# Nanobody designs against a cold shock domain protein

The target was a cold shock domain-containing protein from a Deltaproteobacteria bacterium.

Target sequence: MPAGPKSKGKIKKMVRDRGFGFIRGDDGKEVFFHRSGLNAGEYDVLNEGDIVEYIVQEGPRGARAEHVRHATAESATA

Starting nanobody, numbered sequentially along the chain: QVQLQESGGGLVQPGGSLRLSCAASGTDDFEIFSGWYRQAPGKERELVASIIIDGDTNYAESVEGRFTISRDNVKNTLYLQMNSLKPEDTAMYYCRDLFSGSWGQGTQVTVSS

Backbone model:
Amino acid sequence: MPAGPKSKGKIKKMVRDRGFGFIRGDDGKEVFFHRSGLNAGEYDVLNEGDIVEYIVQEGPRGARAEHVRHATAESATA
Amino acid sequence: QVQLQESGGGLVQPGGSLRLSCAASGTDDFEIFSGWYRQAPGKERELVASIIIDGDTNYAESVEGRFTISRDNVKNTLYLQMNSLKPEDTAMYYCRDLFSGSWGQGTQVTVSS
């Protein structure tokens, strides 16, 4: 996983033609993400309902999710 | 720049209703992610409700079933319908454009007999 604390949540919504989405974190917070914060090809394999891991990055506009990746493939027992 | 103007606050009796409005200007992206926060005296600002681009909503446990967030994309306006108001709902209510991080000025809601 990337440096910094990882978070886990479920993809709530994706707007593929605009390249962004929203995650409902396990902490109950919704976090915005954009394809530019992911590795090449990773946005295209994500789907609504997927369990993901991500890093929350704080900025002047608030929190954004980066490095969004499937949790079920990497860290979950599913 | 993004400007958010709240209205609709006031004094209301317990059990009453209010409808807050937040008119947004200076942004084409208000529909992406927006919400209402509140701050009671001596407390930190907390999320009350949010709505994302497809219309899906999220509510704080303390208001679920009593408050309804909605949006009019033609008017670029966010609403919060507050029913069954309780004294603990007394707070300054803030509109937020969660895409840009911008805040409104706030509107006071006071629930008192």
């Amino acid at each position: 996983m990337p440096a910094g604390p990882k978070s886990k949540g479920k993809i709530k919504k994706m707007v593929r033609d605009r390249g962004f989405g929203f995650i409902r974190g396990d902490d109950g917070k919704e976090v915005f993400f954009h394809r530019s914060g992911l590795n090449a090809g990773e946005y295209d394999v994500l789907n609504e309902g997927d369990i993901v891991e991500y890093i929350v990055q704080e900025g002047p506009r608030g929190a954004r999710a980066e490095h969004v990746r499937h949790a079920t493939a990497e860290s979950a027992t599913a | 720049q993004v400007q958010l103007q709240e209205s609709g606050g006031g004094l209301v009796q317990p059990g009453g209703s209010l409808r807050l409005s937040c008119a947004a200007s200076g942004t084409d992206d208000f529909e992406i992610f927006s919400g209402w926060y509140r701050q009671a005296p001596g407390k930190e600002r907390e999320l009350v409700a949010s709505i994302i681009i497809d219309g899906d909503t999220n509510y704080a446990e303390s208001v679920e079933g009593r408050f309804t967030i909605s949006r009019d994309n033609v008017k670029n306006t966010l609403y919060l319908q507050m029913n069954s108001l309780k004294p603990e709902d007394t707070a300054m209510y803030y509109c937020r454009d969660l895409f840009s991080g911008s805040w409104g000025q706030g509107t006071q809601v006071t629930v008192s007999s």

All structures and binding outcomes here were computed, with each verdict resting on a predicted interface rather than a measurement.

## CDR1 and CDR2 at the target's strands

Design 1 changed the nanobody's phenylalanine 33 to glutamate in CDR1, and aspartate 56 to asparagine and threonine 57 to valine in CDR2. The starting sequence, which served as the reference, had no reliable pose from which to read contacts. Predicted affinity was lower. The variant could not be placed reliably either, leaving no structural explanation, and the reference stayed.

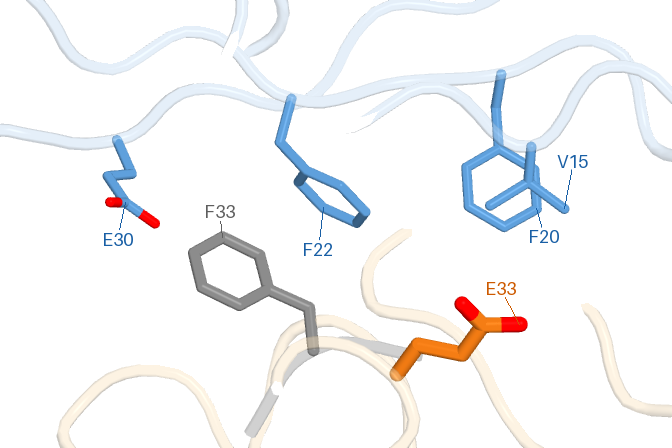
Phenylalanine 33 to glutamate, with the old side chain in gray, the new one in orange, and target Val15, Phe20, Phe22 and Glu30 in blue. These views use one predicted model apiece and draw its polar contacts as dashes; only those that persist from model to model count as bonds in the text.

Design 2 returned to the same positions 33 and 57, whose contacts were still undefined, replacing phenylalanine 33 with tryptophan and threonine 57 with serine. The calculation favored it, and it became the reference. Trp33 rested against the target's Phe22 and Phe32, while Ser57 made no lasting contact. The broad indole ring plausibly covered this aromatic surface well, although the two replacements were not tested separately.

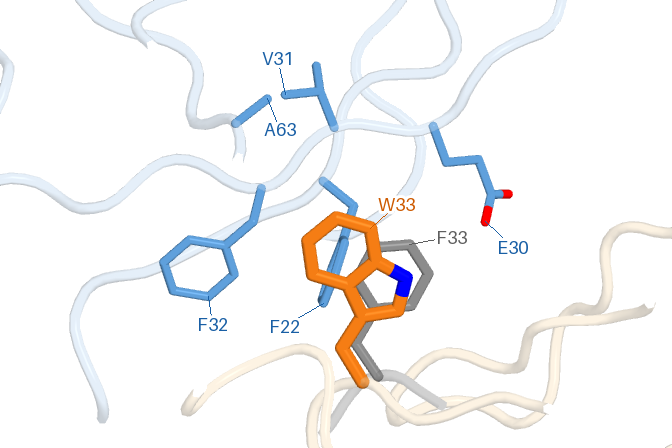
Phenylalanine 33 to tryptophan, with target Phe22, Glu30, Val31, Phe32 and Ala63.

Design 3 took aspartate 54 to glutamine and asparagine 58 to lysine, both in CDR2. Asp54 had lain against the target's Lys13, and Asn58 had grazed its Gly28 and Glu30. Predicted affinity was much lower, and the design was dropped. No dependable pose remained. Removing an acid and adding a base may have been a poor match for a target surface bearing lysines.

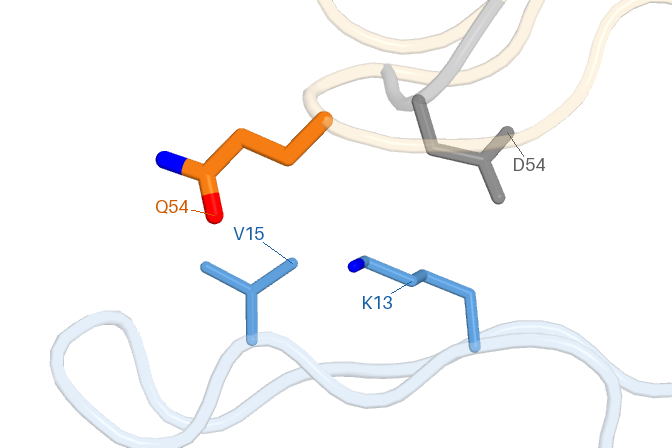
Aspartate 54 to glutamine, with target Lys13 and Val15.

In design 4, isoleucine 52 went to tryptophan and aspartate 56 to glutamate. Ile52 had packed against target Lys13 and Phe22. Asp56 had formed a salt bridge with target Lys12 while sitting near the like-charged Glu30. The calculation strongly disfavored the pair, and neither was kept. The complex became uncertain, perhaps because tryptophan was too bulky for the space isoleucine had filled.

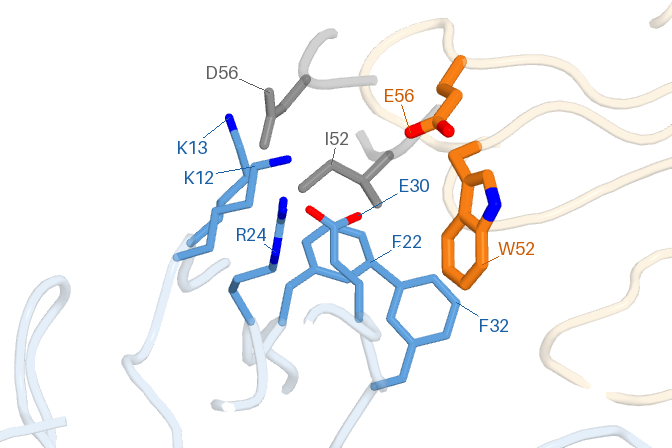
Isoleucine 52 to tryptophan and aspartate 56 to glutamate, with target Lys12, Lys13, Phe22 and Glu30.

## The aromatic surface and CDR3

Design 5 combined tryptophan 33 to glutamine, isoleucine 53 to tryptophan and, in CDR3, phenylalanine 99 to tyrosine. Trp33 had covered target Phe22 and Phe32, and Ile53 had touched target Phe20. Phe99 had leaned on target Phe32, with a backbone hydrogen bond to target Arg64. Predicted affinity fell sharply, so the reference stood. No trustworthy pose emerged. Losing the indole from the aromatic surface was a plausible cause, as was crowding at position 53.

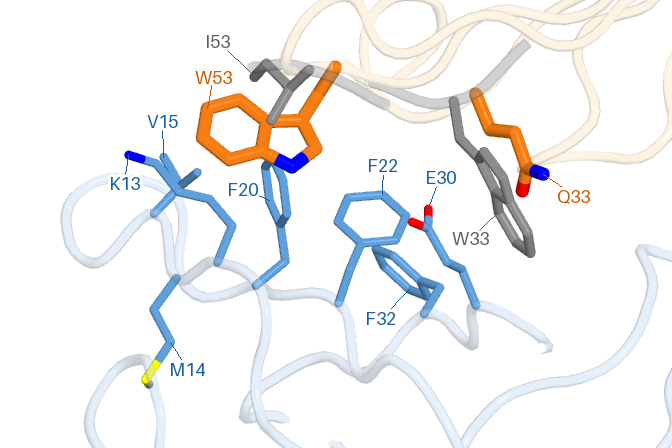
Isoleucine 53 to tryptophan and tryptophan 33 to glutamine, with target Val15, Phe20, Phe22 and Phe32.

Design 6 changed aspartate 56 to isoleucine and leucine 98 to glutamine. Asp56 had paired with the target's Lys12, whereas Leu98 in CDR3 had only brushed its Arg61 and Arg64. This design was heavily disfavored by the calculation and set aside. It had no settled placement. Isoleucine offered no polar group to the charged surroundings of position 56, which may have mattered.

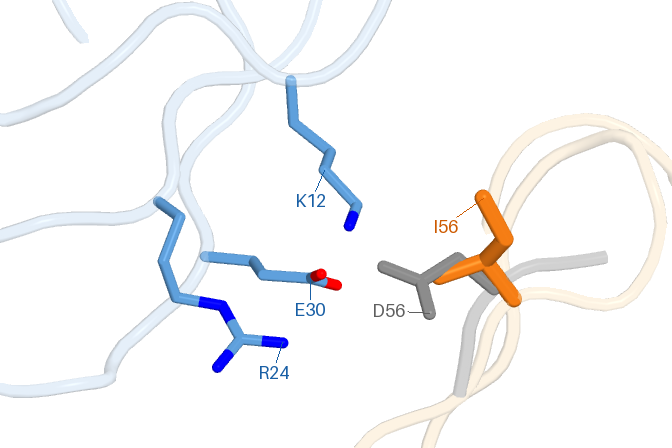
Aspartate 56 to isoleucine, overlaid on the earlier design's pose, with target Lys12, Arg24 and Glu30.

Design 7 converted isoleucine 52 to aspartate and phenylalanine 99 to aspartate. The old side chains had packed on the target, Ile52 against Lys13 and Phe22, and Phe99 against Phe32. A far lower predicted affinity ruled the design out. The pose was no longer reliable. Burying small, charged groups against phenylalanine rings would cost hydration and forfeit nonpolar contact, which probably outweighed any attraction to nearby basic residues.

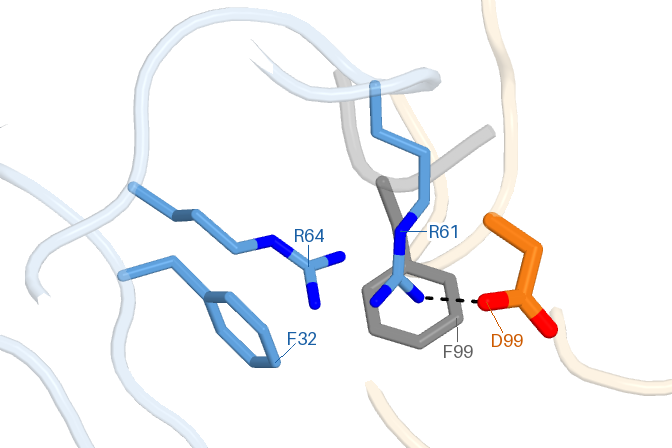
Phenylalanine 99 to aspartate, with target Phe32, Arg61 and Arg64.

Design 8 took leucine 98 to arginine and phenylalanine 99 to tyrosine. Leu98 had made only glancing contact with target Arg61 and Arg64, while Phe99 had engaged target Phe32 and Arg64. Predicted affinity was much higher, and this became the reference.

Arg98 formed a salt bridge with the target's Glu30 and a backbone hydrogen bond with its Arg64. Tyr99 preserved the ring packing and backbone hydrogen bond of phenylalanine, and the nanobody's Asn58 gained a hydrogen bond to target Glu30. The new charge pair seemed the likeliest source of the gain, though tyrosine may have contributed. Its presence here also suggested that tyrosine had not been the main problem in design 5.

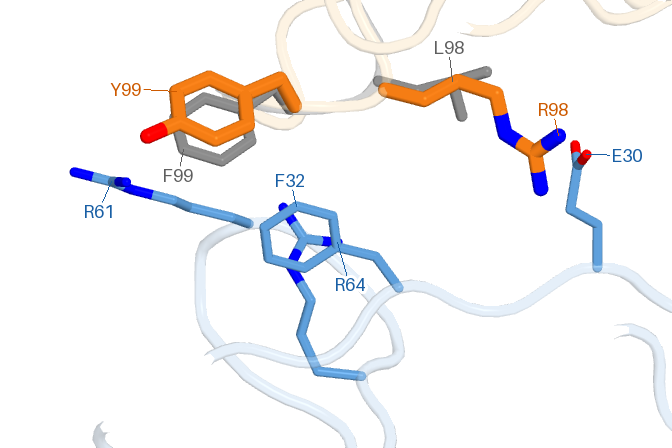
Phenylalanine 99 to tyrosine and leucine 98 to arginine, with target Glu30, Phe32, Arg61 and Arg64.

## The charged rim

Design 9 changed glutamate 31 to aspartate, aspartate 54 to glutamate and serine 100 to glycine. Glu31 in CDR1 had formed a salt bridge with target Arg18, Asp54 had rested on target Lys13, and Ser100 in CDR3 had skimmed target Arg61. The calculation strongly disfavored the combination, which was discarded. No convincing pose remained, even though every charge was conserved. Altered reach of the acids or a looser CDR3 could have been responsible.

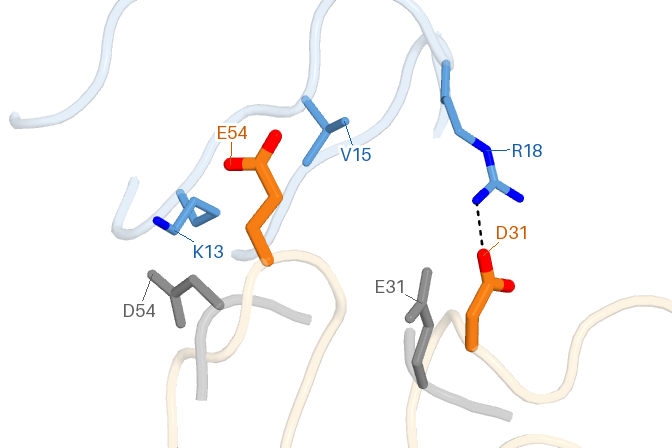
Glutamate 31 to aspartate and aspartate 54 to glutamate, with target Lys13, Val15 and Arg18.

Design 10 replaced glutamate 31 with tyrosine, aspartate 56 with glutamine and asparagine 58 with serine. Glu31 had paired with target Arg18. Asp56 had packed and formed a salt bridge with target Lys12, close to target Glu30, and Asn58 had hydrogen-bonded to target Arg24 and Glu30. Predicted affinity was higher, and all three replacements were carried into a new reference.

Gln56 still lay against target Lys12 and now hydrogen-bonded to its backbone. Tyr31 only grazed target Arg18, and Ser58 scarcely reached target Arg24 and Glu30. Elsewhere, the nanobody's Asp54 gained a salt bridge with target Lys13. A neutral amide at position 56 may have relieved repulsion from target Glu30 while retaining polar contact. No single replacement could be credited, but the old salt bridges at positions 31 and 56 were evidently dispensable in this combination.

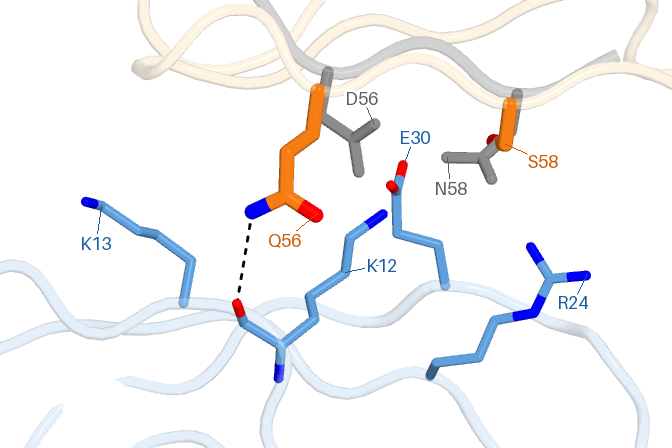
Asparagine 58 to serine and aspartate 56 to glutamine, with target Lys12, Lys13, Arg24 and Glu30.

Design 11 altered CDR3, taking arginine 96 to histidine, arginine 98 to phenylalanine and serine 100 to aspartate. Arg96 had hydrogen-bonded to the backbone of target Arg61, Arg98 had paired with target Glu30, and Ser100 had lightly touched target Arg61. Predicted affinity dropped steeply, leaving the reference in place. The pose could not be established. Phenylalanine cannot form a salt bridge and histidine lacks arginine's reach, so both polar anchors were probably lost.

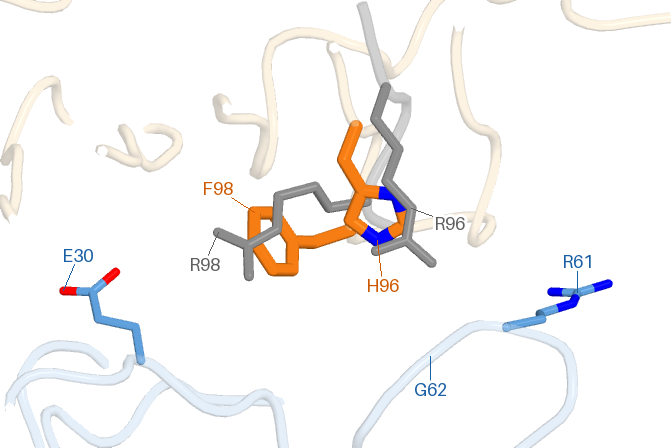
Arginine 98 to phenylalanine and arginine 96 to histidine, with target Glu30, Arg61 and Gly62.

## Around the target's Phe20, Phe22 and Glu30

Design 12 changed isoleucine 32 to proline, isoleucine 52 to leucine and serine 58 back to asparagine. The nanobody's Ile32 had packed against target Phe20, and Ile52 against target Lys12, Lys13 and Phe22. Ser58 had been in marginal contact with target Arg24 and Glu30. The design was strongly disfavored by the calculation and was not retained. It lacked a credible pose. Since earlier references had accommodated Asn58, a proline-distorted CDR1 or leucine's different branching seemed more likely causes.

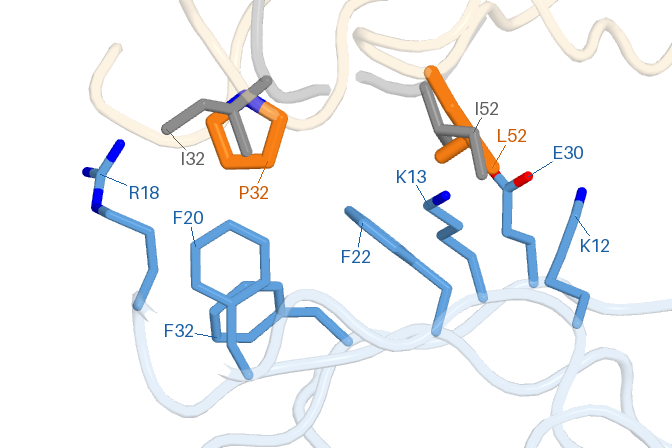
Isoleucine 52 to leucine and isoleucine 32 to proline, overlaid on the earlier design's pose, with target Lys12, Lys13, Phe20 and Phe22.

In design 13, serine 50 went to lysine and arginine 96 to glutamate. Ser50 in CDR2 had hydrogen-bonded to target Glu30, and Arg96 to the backbone of target Arg61. Predicted affinity was far lower, and the reference held. No firm placement was found. Lysine could in principle pair with the target's glutamate but may have been too long for serine's site, while glutamate at position 96 could not replace arginine as a hydrogen-bond donor.

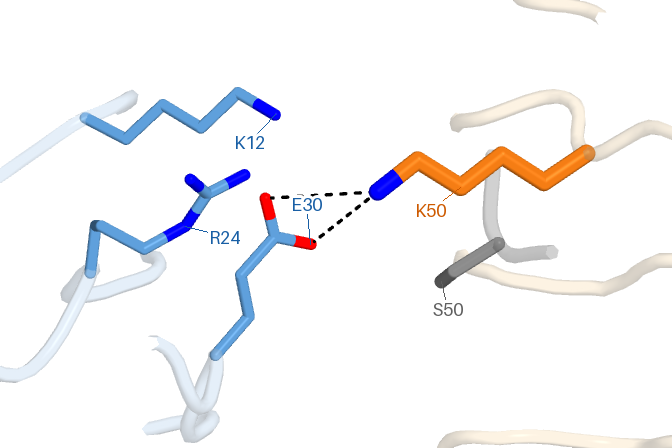
Serine 50 to lysine, with target Lys12, Arg24 and Glu30.

## The target's Lys13 and Arg18

Design 14 took aspartate 29 to glutamate and aspartate 54 to serine. Asp29 in CDR1 had formed a salt bridge with target Arg18, and Asp54 had both packed and formed a salt bridge with target Lys13. The calculation disfavored this design, so it was not adopted. The pose survived, with Glu29 still paired to target Arg18. Ser54 continued to touch target Lys13 but had no charge to offer it, making that lost salt bridge the likelier explanation.

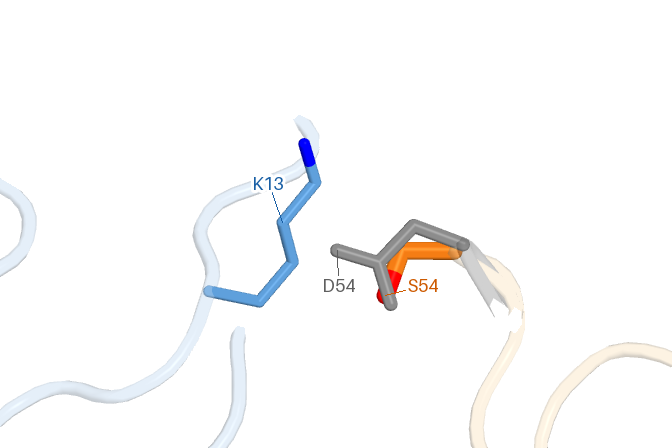
Aspartate 54 to serine, with target Lys13.

Design 15 again changed aspartate 29 to glutamate, this time alongside serine 58 to proline. Asp29 had paired with target Arg18, while Ser58 had merely brushed target Arg24 and Glu30. Predicted affinity was much lower, and the design was rejected. This time the pose was lost. Because Glu29 had been compatible with a pose in design 14, suspicion fell on proline, which restricts the backbone and removes its amide hydrogen even where the side chain contributes little.

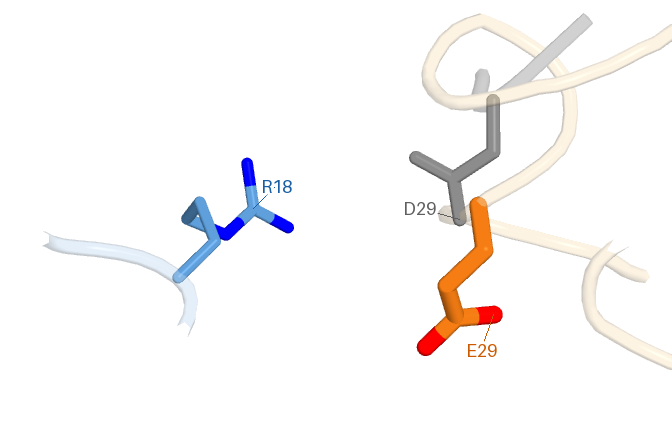
Aspartate 29 to glutamate, with target Arg18.

## The nonpolar patch and its neighbors

Design 16 changed isoleucine 32 to tryptophan and isoleucine 53 to leucine. These nanobody residues had rested on the target's Phe20 and Val15, respectively. The calculation weighed heavily against the pair, and both isoleucines stayed. No reliable complex was predicted. Both new side chains were hydrophobic, which suggested that size or shape mattered here as well as nonpolar character.

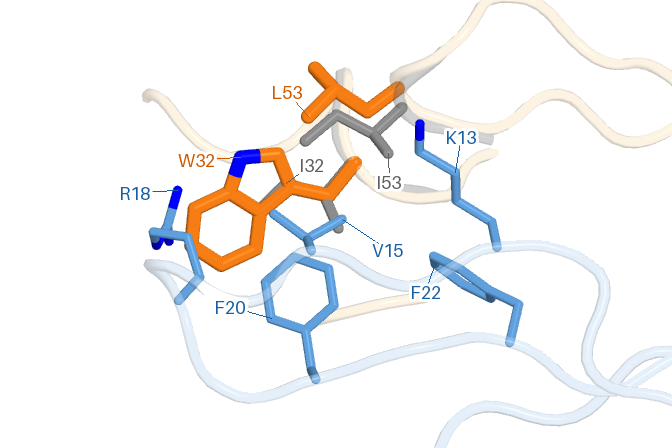
Isoleucine 32 to tryptophan and isoleucine 53 to leucine, overlaid on the earlier design's pose, with target Val15, Phe20 and Phe22.

Design 17 combined arginine 96 to aspartate, tyrosine 99 to isoleucine and serine 100 to threonine. Arg96 had bonded to the backbone of target Arg61, which Ser100 had just touched. Tyr99 had packed on target Phe32 and made a backbone hydrogen bond to target Arg64. Predicted affinity was markedly lower, so nothing was carried forward. The placement became uncertain. Loss of the donor at position 96, the flat ring at position 99, or both could have explained it.

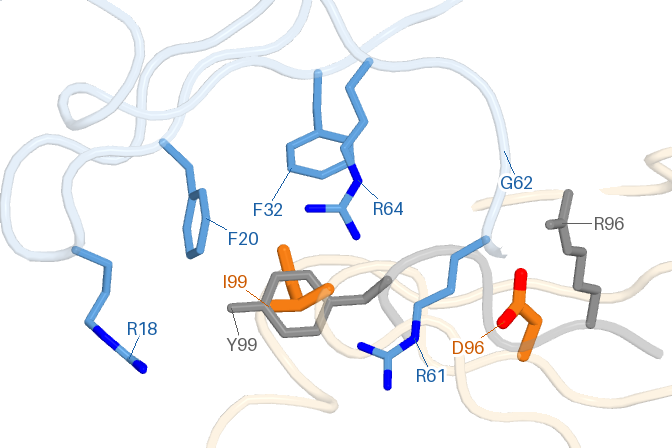
Tyrosine 99 to isoleucine and arginine 96 to aspartate, with target Phe32, Arg61, Gly62 and Arg64.

Design 18 took tryptophan 33 to glutamate and serine 50 to asparagine. Trp33 had spread across the target's Phe22, Glu30, Val31 and Phe32, and both it and Ser50 had hydrogen-bonded to that Glu30. The design was strongly disfavored by the calculation and dropped. It had no dependable pose. Glutamate would have removed broad ring packing and brought a negative charge near the target's own acid, a reading consistent with design 1.

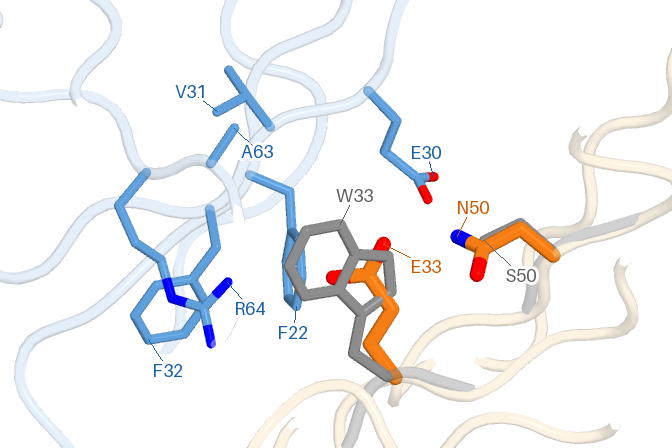
Tryptophan 33 to glutamate and serine 50 to asparagine, overlaid on the earlier design's pose, with target Phe22, Glu30, Val31 and Phe32.

Design 19 changed isoleucine 52 to tyrosine and isoleucine 53 to valine. Ile52 had nestled against target Lys12, Lys13 and Phe22, and Ile53 against target Val15. Predicted affinity fell a long way, and the reference was unchanged. The variant could not be positioned with confidence. Tyrosine may have crowded one site while valine underfilled the other.

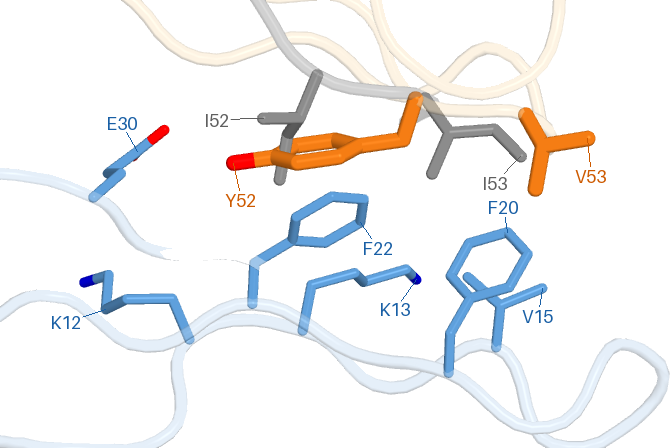
Isoleucine 52 to tyrosine and isoleucine 53 to valine, with target Lys12, Lys13, Val15 and Phe22.

## What the predictions favored on this target

Design 10 was the best overall, carrying Tyr31, Trp33, Gln56, Ser57, Ser58, Arg98 and Tyr99 as its replacements. Its predicted affinity was far higher than that of the starting nanobody, although confidence in its interface was only moderate.

Its sequence: QVQLQESGGGLVQPGGSLRLSCAASGTDDFYIWSGWYRQAPGKERELVASIIIDGQSSYAESVEGRFTISRDNVKNTLYLQMNSLKPEDTAMYYCRDRYSGSWGQGTQVTVSS

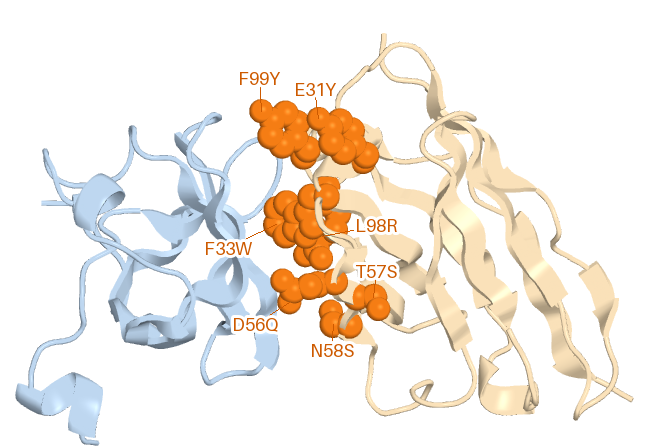
The whole final complex, with the target in pale blue, the nanobody in pale orange, and side chains that differ from the start as orange spheres.

The predictions favored aromatic cover for the target's exposed phenylalanines, with the nanobody's Trp33 over Phe22 and Phe32 and its Tyr99 against Phe32. Isoleucines at nanobody positions 32, 52 and 53 completed this surface, meeting target Phe20, Phe22 and Val15, respectively.

Around that core, the calculation favored well-placed polar partners. Target Glu30 took a salt bridge from Arg98 and hydrogen bonds from Trp33 and the small Ser50. The nanobody's Asp29 and Asp54 paired with target Arg18 and Lys13. Its neutral Gln56 and long Arg96 reached the target backbone at Lys12 and Arg61.

Disfavored designs pointed to what to avoid: acids or amides in place of the aromatic rings, resized or reshaped isoleucines, loss of the CDR3 arginines or the short acid at position 54, and proline at position 32 or 58. Because every design changed several residues together, these preferences for individual positions remained inferences.